Engineer: The target is a restriction endonuclease domain-containing protein from unclassified Gemmatimonadota. Its site spans strands, a short helix and neighbouring loops.

Target sequence: MAGMRWARLQEDVDCKLRRGAWYRVTHVAGLEAIVDVNRRPLAVPSYVIEIVSTPPHTWTVVPQRHGGARLAAELGPRYGVCPSCRHRARLEERARAMTCTRCKGRFDIAWDEDYLGDG

Starting antibody Fv: VH: EVQLVESGGGLVQPGGSLRLSCAASGFPFNAYTMNWVRQAPGKGLEWVGEIQSELESYTTHYAESVKGRFTISRDDSKNSLYLQMNSLKTEDTAVYYCARLIAAGHIFNGFKYFIDPWGQGTTVTVSS VL: DIVMTQTPLSLSVTPGQPASISCKSSQSLVKYPNYNHLNWVLQKPGQSPQRLIYEASNRDSGVPDRFSGSGSGTDFTLKISRVEAEDVGVYYCMQTLGRLTFGQGTKLEIK

Predicted starting complex, target first:
């Protein structure tokens, strides 16, 4: 089976990858990976991303402190990032799952993940 | 195998121009920031400049000693990096290396992670 | 720009004896999370530079274990536990936190 892979930022860094978003990985080479950002390749150090081999299918819950100031005002104290199309959305509090208004996919919300936690 | 091969060096008079090329193979060239580094005879290494990926809008940065005189460009369809050198001075005499940088975008103050590989170098001599 | 200062600039070492090279930066090279943006490269006579140590202490593939890097922040050291004839060349520290800058180089000779 071809090793399909997806990457998401695992460190709070300022770069071209959207916090909480999953990107296809086209190449992995030890200290680096090549990710596909809107059909353009970007080489990133392996230590700033987590790589998975199972297609991501949950909304990432991104804390306010890791989003941009503009996003915080628009989306509230935490926001969701669609696992399929990377759309940012307000989270429906108490909801187990949410439908993305952009791609129409329905995905569970990873409330308990503690993505980019305070630690 | 990952390779970088520089070419285009030669003898040129002060005030002249020269264009260096770097042919890349064995890796996805268009995903990486590329650099020029030079070494004057008997001296240490000096960074010349960089050009970032298409995603980063091909942004360039230059050492102050060459700013305004040198231009870095790339052609991703040809896996090639270029250095256009104008208004050459005798102090530009050096071996010029191209080098690949792993660029993670803007990681705290825009730092870069590491350089690998280096090319074999091409010699530029600026002399009357 | 970040200034890198190497000492000594020249070493003459009897084969089999240790060698130590110091590199000091004008500002801390430790950034997110505890990554030291310090590399060591070796330029053997007549060759292009080659990577030796990355992240201050990690040997590149194929680098013998007699090479070790240490240090953090502003003070870094490269050690060779037993110098061999193939180790001759010029050693540079290089920082990748900002615009690339290099130490002056340390020339290692056998004698």
């Amino acid at each position: 089976m071809a090793g399909m892979r997806w990457a998401r930022l695992q460190e709070d860094v300022d770069c071209k990858l959207r916090r909480g978003a999953w990107y296809r990985v086209t190449h992995v080479a030890g200290l680096e990976a090549i990710v596909d950002v809107n059909r353009r390749p970007l080489a990133v150090p392996s230590y700033v991303i987590e790589i998975v081999s199972t297609p991501p299918h949950t909304w990432t819950v991104v804390p306010q402190r890791h989003g941009g100031a503009r996003l915080a005002a628009e989306l509230g104290p935490r926001y969701g990032v669609c696992p399929s199309c990377r759309h940012r959305a307000r989270l429906e509090e108490r909801a187990r799952a949410m439908t993305c208004t952009r791609c129409k996919g329905r995905f569970d919300i990873a409330w308990d993940e503690d993505y980019l936690g305070d630690g | 195998e990952v390779q970088l091969v520089e070419s285009g060096g030669g003898l040129v008079q002060p005030g002249g121009s020269l264009r260096l090329s770097c042919a890349a193979s064995g890796f996805p060239f268009n995903a990486y920031t590329m650099n020029w580094v030079r070494q004057a005879p008997g001296k240490g290494l000096e960074w010349v400049g960089e050009i970032q990926s298409e995603l980063e809008s091909y942004t360039t940065h230059y050492a102050e000693s060459v700013k305004g005189r040198f231009t870095i460009s790339r052609d991703d369809s040809k896996n090639s990096l270029y250095l256009q050198m104008n208004s050459l001075k005798t102090e530009d005499t050096a071996v010029y290396y191209c080098a690949r940088l792993i660029a993670a975008g803007h990681i705290f103050n825009g730092f870069k992670y590491f350089i690998d590989p280096w090319g074999q170098g091409t010699t530029v001599t600026v002399s009357s | 720009d970040i200034v890198m200062t190497q000492t000594p600039l020249s070493l003459s070492v009897t084969p089999g004896q240790p060698a130590s090279i110091s590199c000091k930066s004008s500002q801390s090279l430790v950034k997110y999370p505890n990554y030291n943006h310090l590399n060591w490269v070796l330029q053997k006579p007549g060759q292009s530079p080659q990577r030796l140590i990355y992240e201050a202490s990690n040997r590149d593939s194929g680098v013998p274990d007699r090479f070790s890097g240490s240090g953090s922040g502003t003070d870094f050291t490269l050690k060779i536990s037993r110098v061999e004839a193939e180790d001759v060349g010029v050693y540079y520290c290089m920082q990748t936190l900002g615009r690339l800058t290099f130490g002056q180089g340390t020339k290692l000779e056998i004698k």

Analyst: All structures and shifts in binding here are computed, not measured. HC and LC mark the antibody's heavy and light chains, each numbered sequentially.

Engineer: What does the first step, HC N30S + HC I102N + LC P33K, do?

Analyst: It is predicted to bind better and becomes the baseline. HC N102 hydrogen-bonds to target E32, where isoleucine only rested. LC K33 trades proline's contact with target Y47 for a salt bridge to target E11, while HC S30 eases off target P41. Giving those acids polar partners plausibly helps, but no single change can take the credit.

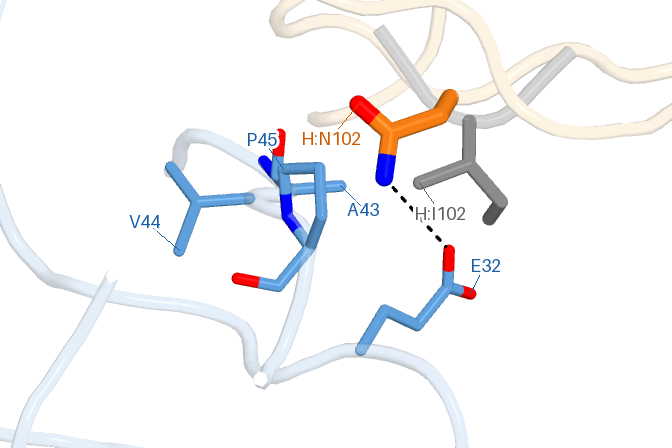
HC I102N near target E32, A43, V44 and P45, with the old side chain gray, the new one orange and target residues blue. The close-ups each come from a single predicted structure, whose polar contacts are dashed; the text goes by what most predictions agree on, which may be fewer bonds.

Engineer: And HC Y113P?

Analyst: Predicted binding is reduced. The tyrosine lies against target L31, whereas proline keeps no lasting contact and may also constrain CDR-H3.

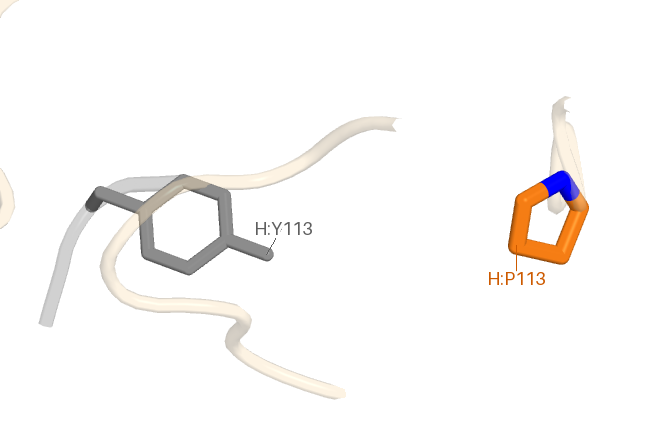
HC Y113P, with the old binder laid onto the new pose.

Engineer: What about HC G105F + HC G110R + HC Y113R?

Analyst: That is predicted to bind far more weakly. Beforehand, neither glycine holds the target steadily, and the tyrosine meets target L31. The variant cannot be placed reliably, so contacts offer no explanation, though the loop may need its glycines' flexibility.

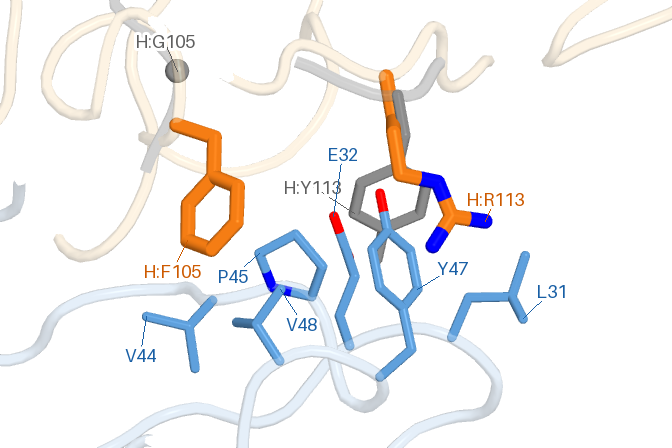
HC Y113R and HC G105F with target L31, E32, P45 and Y47.

Engineer: How does HC A103P fare?

Analyst: It is predicted to impair binding. Proline sits more snugly against target A43 than alanine does, but neighbouring HC A104 loses its backbone hydrogen bond to that residue. The ring may distort the local backbone.

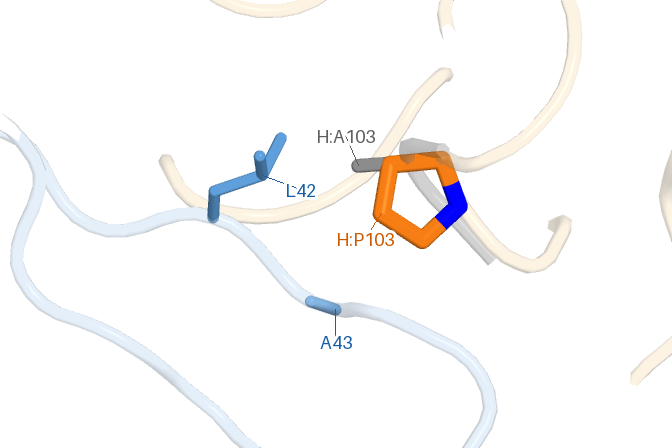
HC A103P beside target L42 and A43.

Engineer: And HC P28Y, in CDR-H1?

Analyst: This one is predicted to bind worse. Tyrosine keeps proline's contact with target I34 and adds target H27, while LC K33 loses its packing against target E11. The local contacts don't explain the decline.

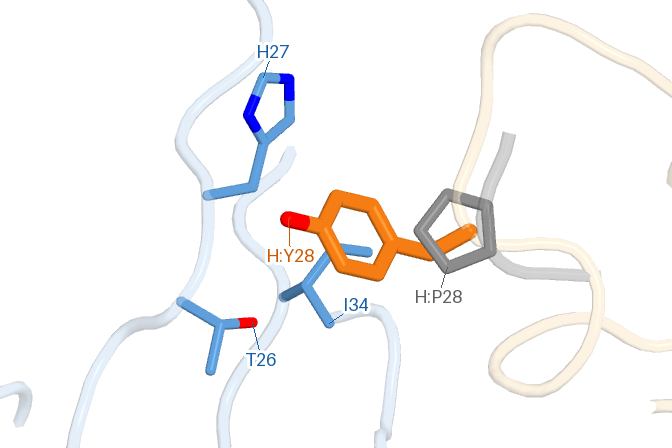
HC P28Y with target T26, H27 and I34.

Engineer: What happens with HC R100K + HC F111D + LC Y35D?

Analyst: Predicted binding is greatly reduced, and the complex has no trustworthy arrangement. In the baseline, HC R100 grazes target E32, HC F111 nestles among target V13, P45, Y47 and V48, and LC Y35 leans on target Y47. Aspartates probably suit that largely nonpolar patch poorly, although the changes aren't separated.

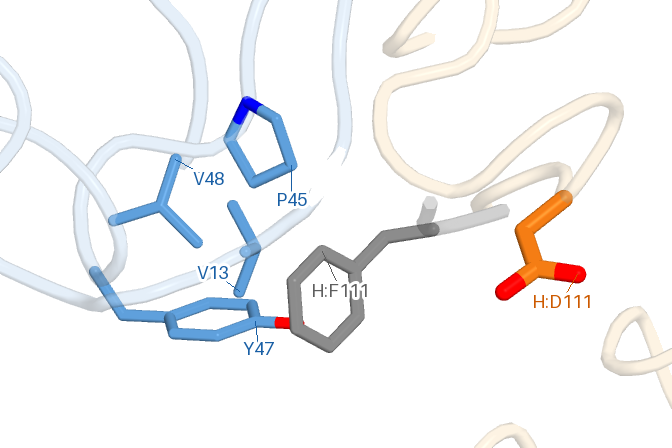
HC F111D with target V13, P45, Y47 and V48.

Engineer: What about HC L55V, in CDR-H2?

Analyst: It is predicted to bind more tightly and is carried forward. Valine touches target K16, V37, R40 and L42, just as leucine does. Elsewhere, LC H37 gains a hydrogen bond to target Y47 and HC A104 loses its bond to target A43. The shorter side chain may let the interface settle differently, but the contacts give no clear cause.

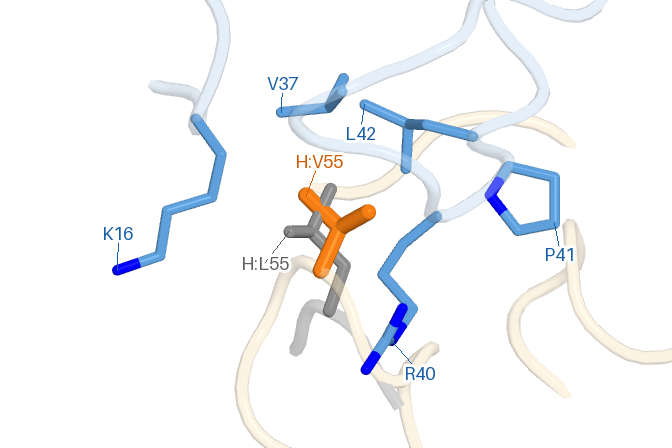
HC L55V among target K16, V37, R40 and L42.

Engineer: And HC N102R?

Analyst: Predicted binding is improved, making this the baseline. The asparagine by now rests against target A43, whereas arginine forms a salt bridge with target E32. HC N109 also gains a backbone hydrogen bond to target D14, though HC E54 loses its salt bridge to target R40. A long, positive side chain seems well matched to target E32.

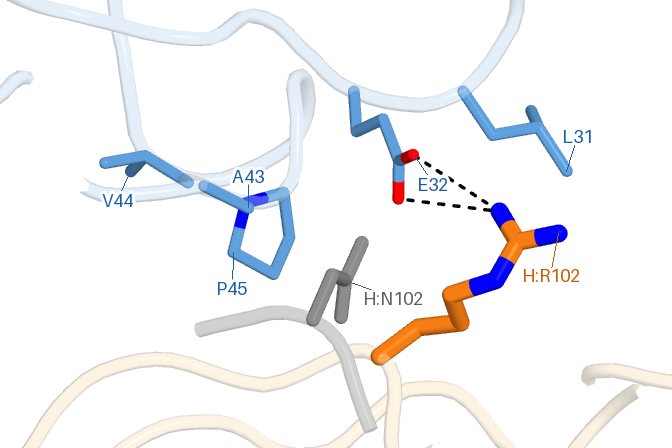
HC N102R with target L31, E32 and A43.

Engineer: How about HC S30D + HC S53A + LC Y35M?

Analyst: The combination is predicted to bind much worse. HC D30 draws closer to target P41, HC A53 still only skims target L42, and LC M35 stays on target Y47. Farther off, HC H106 loses its packing and backbone bond with target D14. That loss may matter, but it can't be assigned to one change.

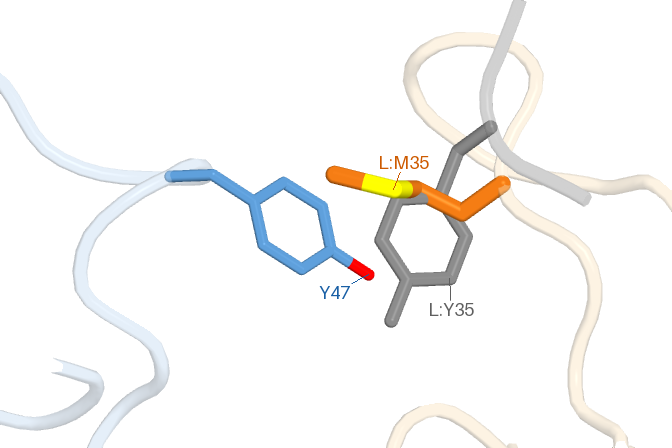
LC Y35M beside target Y47.

Engineer: What does HC N109Y do?

Analyst: It is predicted to impair binding severely. The asparagine's backbone bond to target D14 disappears, tyrosine finds no stable partner, and the antibody shifts. HC H106 loses its bond to target D14 too. These are main-chain bonds, so asparagine may help by supporting the loop's shape.

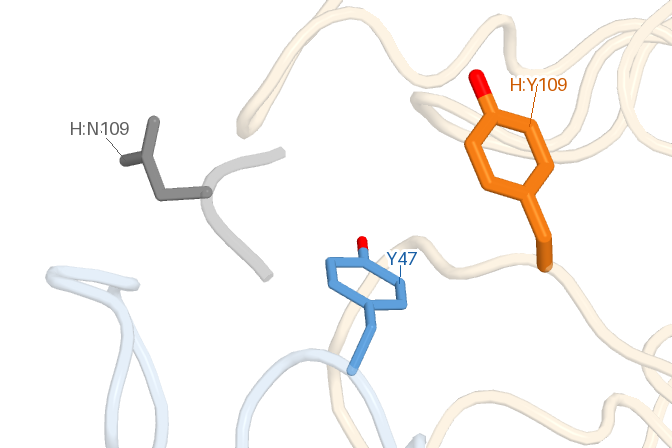
HC N109Y and target Y47, with the old binder superimposed on the new pose.

Engineer: And HC S53T?

Analyst: Predicted binding is sharply reduced. Serine brushes target L42, and threonine adds only a glancing touch on target P41. HC A31 comes away from target A43, and HC E56 from target L42. The extra methyl may disturb nearby loops, but the direct contacts hardly explain so large an effect.

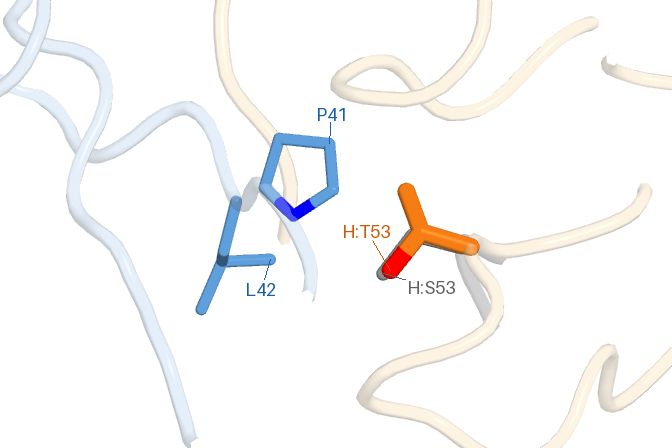
HC S53T near target P41 and L42.

Engineer: What about HC G110N?

Analyst: That variant is predicted to bind much more weakly. Glycine lightly touches target V13 and D14, while asparagine holds neither, and HC H106 again lets go of target D14. Glycine may permit a turn that larger residues disfavor.

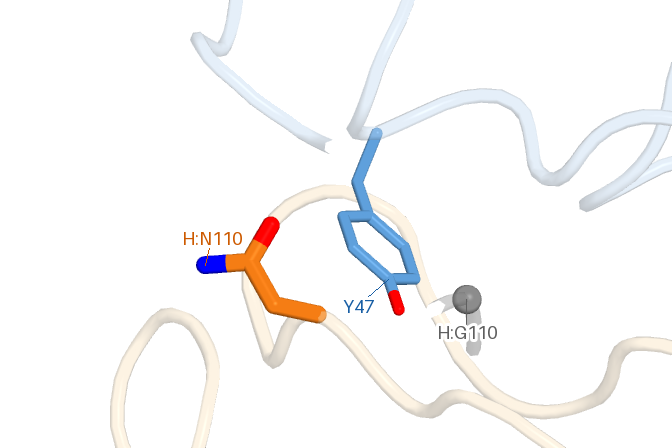
HC G110N and target Y47, with the old binder overlaid on the new pose.

Engineer: How does HC Y113F compare?

Analyst: It is predicted to bind worse. In this baseline, tyrosine lies against target L31, P45 and Y47 and hydrogen-bonds to the backbone of target Y47. Phenylalanine maintains none of this, suggesting that the hydroxyl anchors the ring.

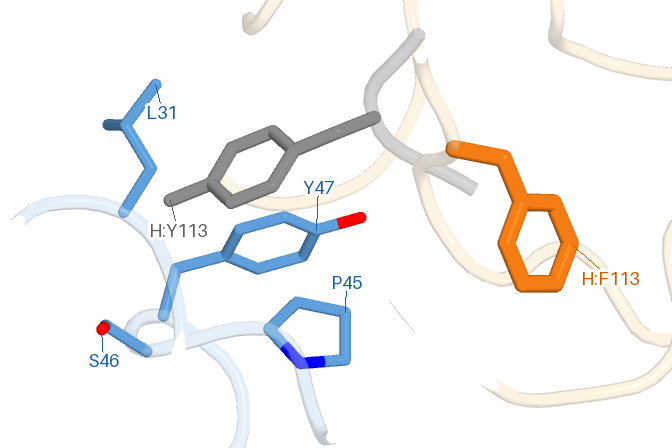
HC Y113F with target L31, P45, S46 and Y47.

Engineer: And LC N34Y?

Analyst: Predicted binding is greatly reduced. Asparagine's faint contact with target Y47 goes, and tyrosine makes no lasting replacement. HC H106 and HC N109 both lose their backbone bonds to target D14, so the larger ring may unsettle CDR-H3.

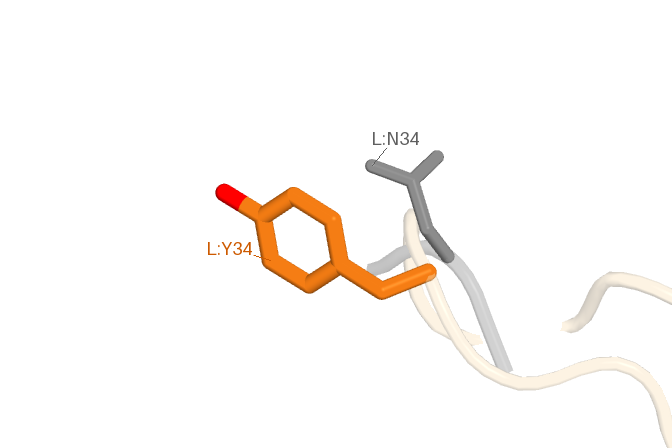
LC N34Y, with the old binder laid onto the new pose.

Engineer: Which design ranks highest overall?

Analyst: The one carrying HC N30S + HC L55V + HC I102R + LC P33K, which is predicted to bind far better than the start and has a confidently modelled interface.

Its sequence: VH: EVQLVESGGGLVQPGGSLRLSCAASGFPFSAYTMNWVRQAPGKGLEWVGEIQSEVESYTTHYAESVKGRFTISRDDSKNSLYLQMNSLKTEDTAVYYCARLRAAGHIFNGFKYFIDPWGQGTTVTVSS VL: DIVMTQTPLSLSVTPGQPASISCKSSQSLVKYKNYNHLNWVLQKPGQSPQRLIYEASNRDSGVPDRFSGSGSGTDFTLKISRVEAEDVGVYYCMQTLGRLTFGQGTKLEIK

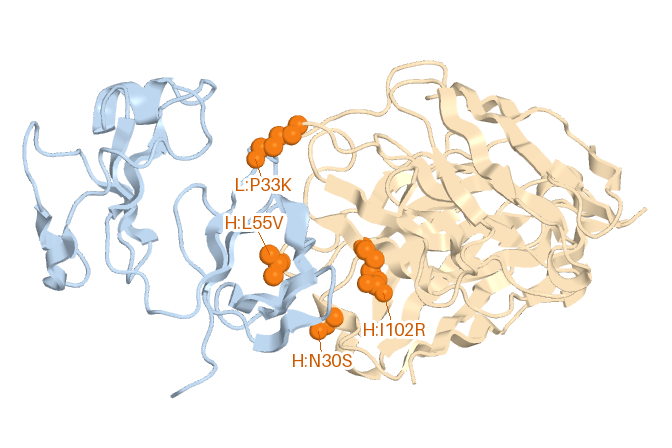
The whole final complex, with the target pale blue, the binder pale orange and side chains that differ from the start as orange spheres.

Engineer: So what does this target want from a binder?

Analyst: The predictions favor positive partners for its acids: HC R102 for target E32 and, though never isolated, LC K33 for target E11. They favor compact, nonpolar HC V55 against target V37 and L42. Aromatic HC F111, HC Y113 and LC Y35 cover the patch around target Y47, with HC Y113's hydroxyl worth keeping. HC P28 and HC Y32 cover target I34, while backbone bonds join HC A31 to target A43, and HC H106 and HC N109 to target D14.

They disfavor proline at HC 103 or 113, tyrosine at HC 28, and added bulk at HC S53, HC N109, HC G110 or LC N34, even though some of those positions scarcely reach the target.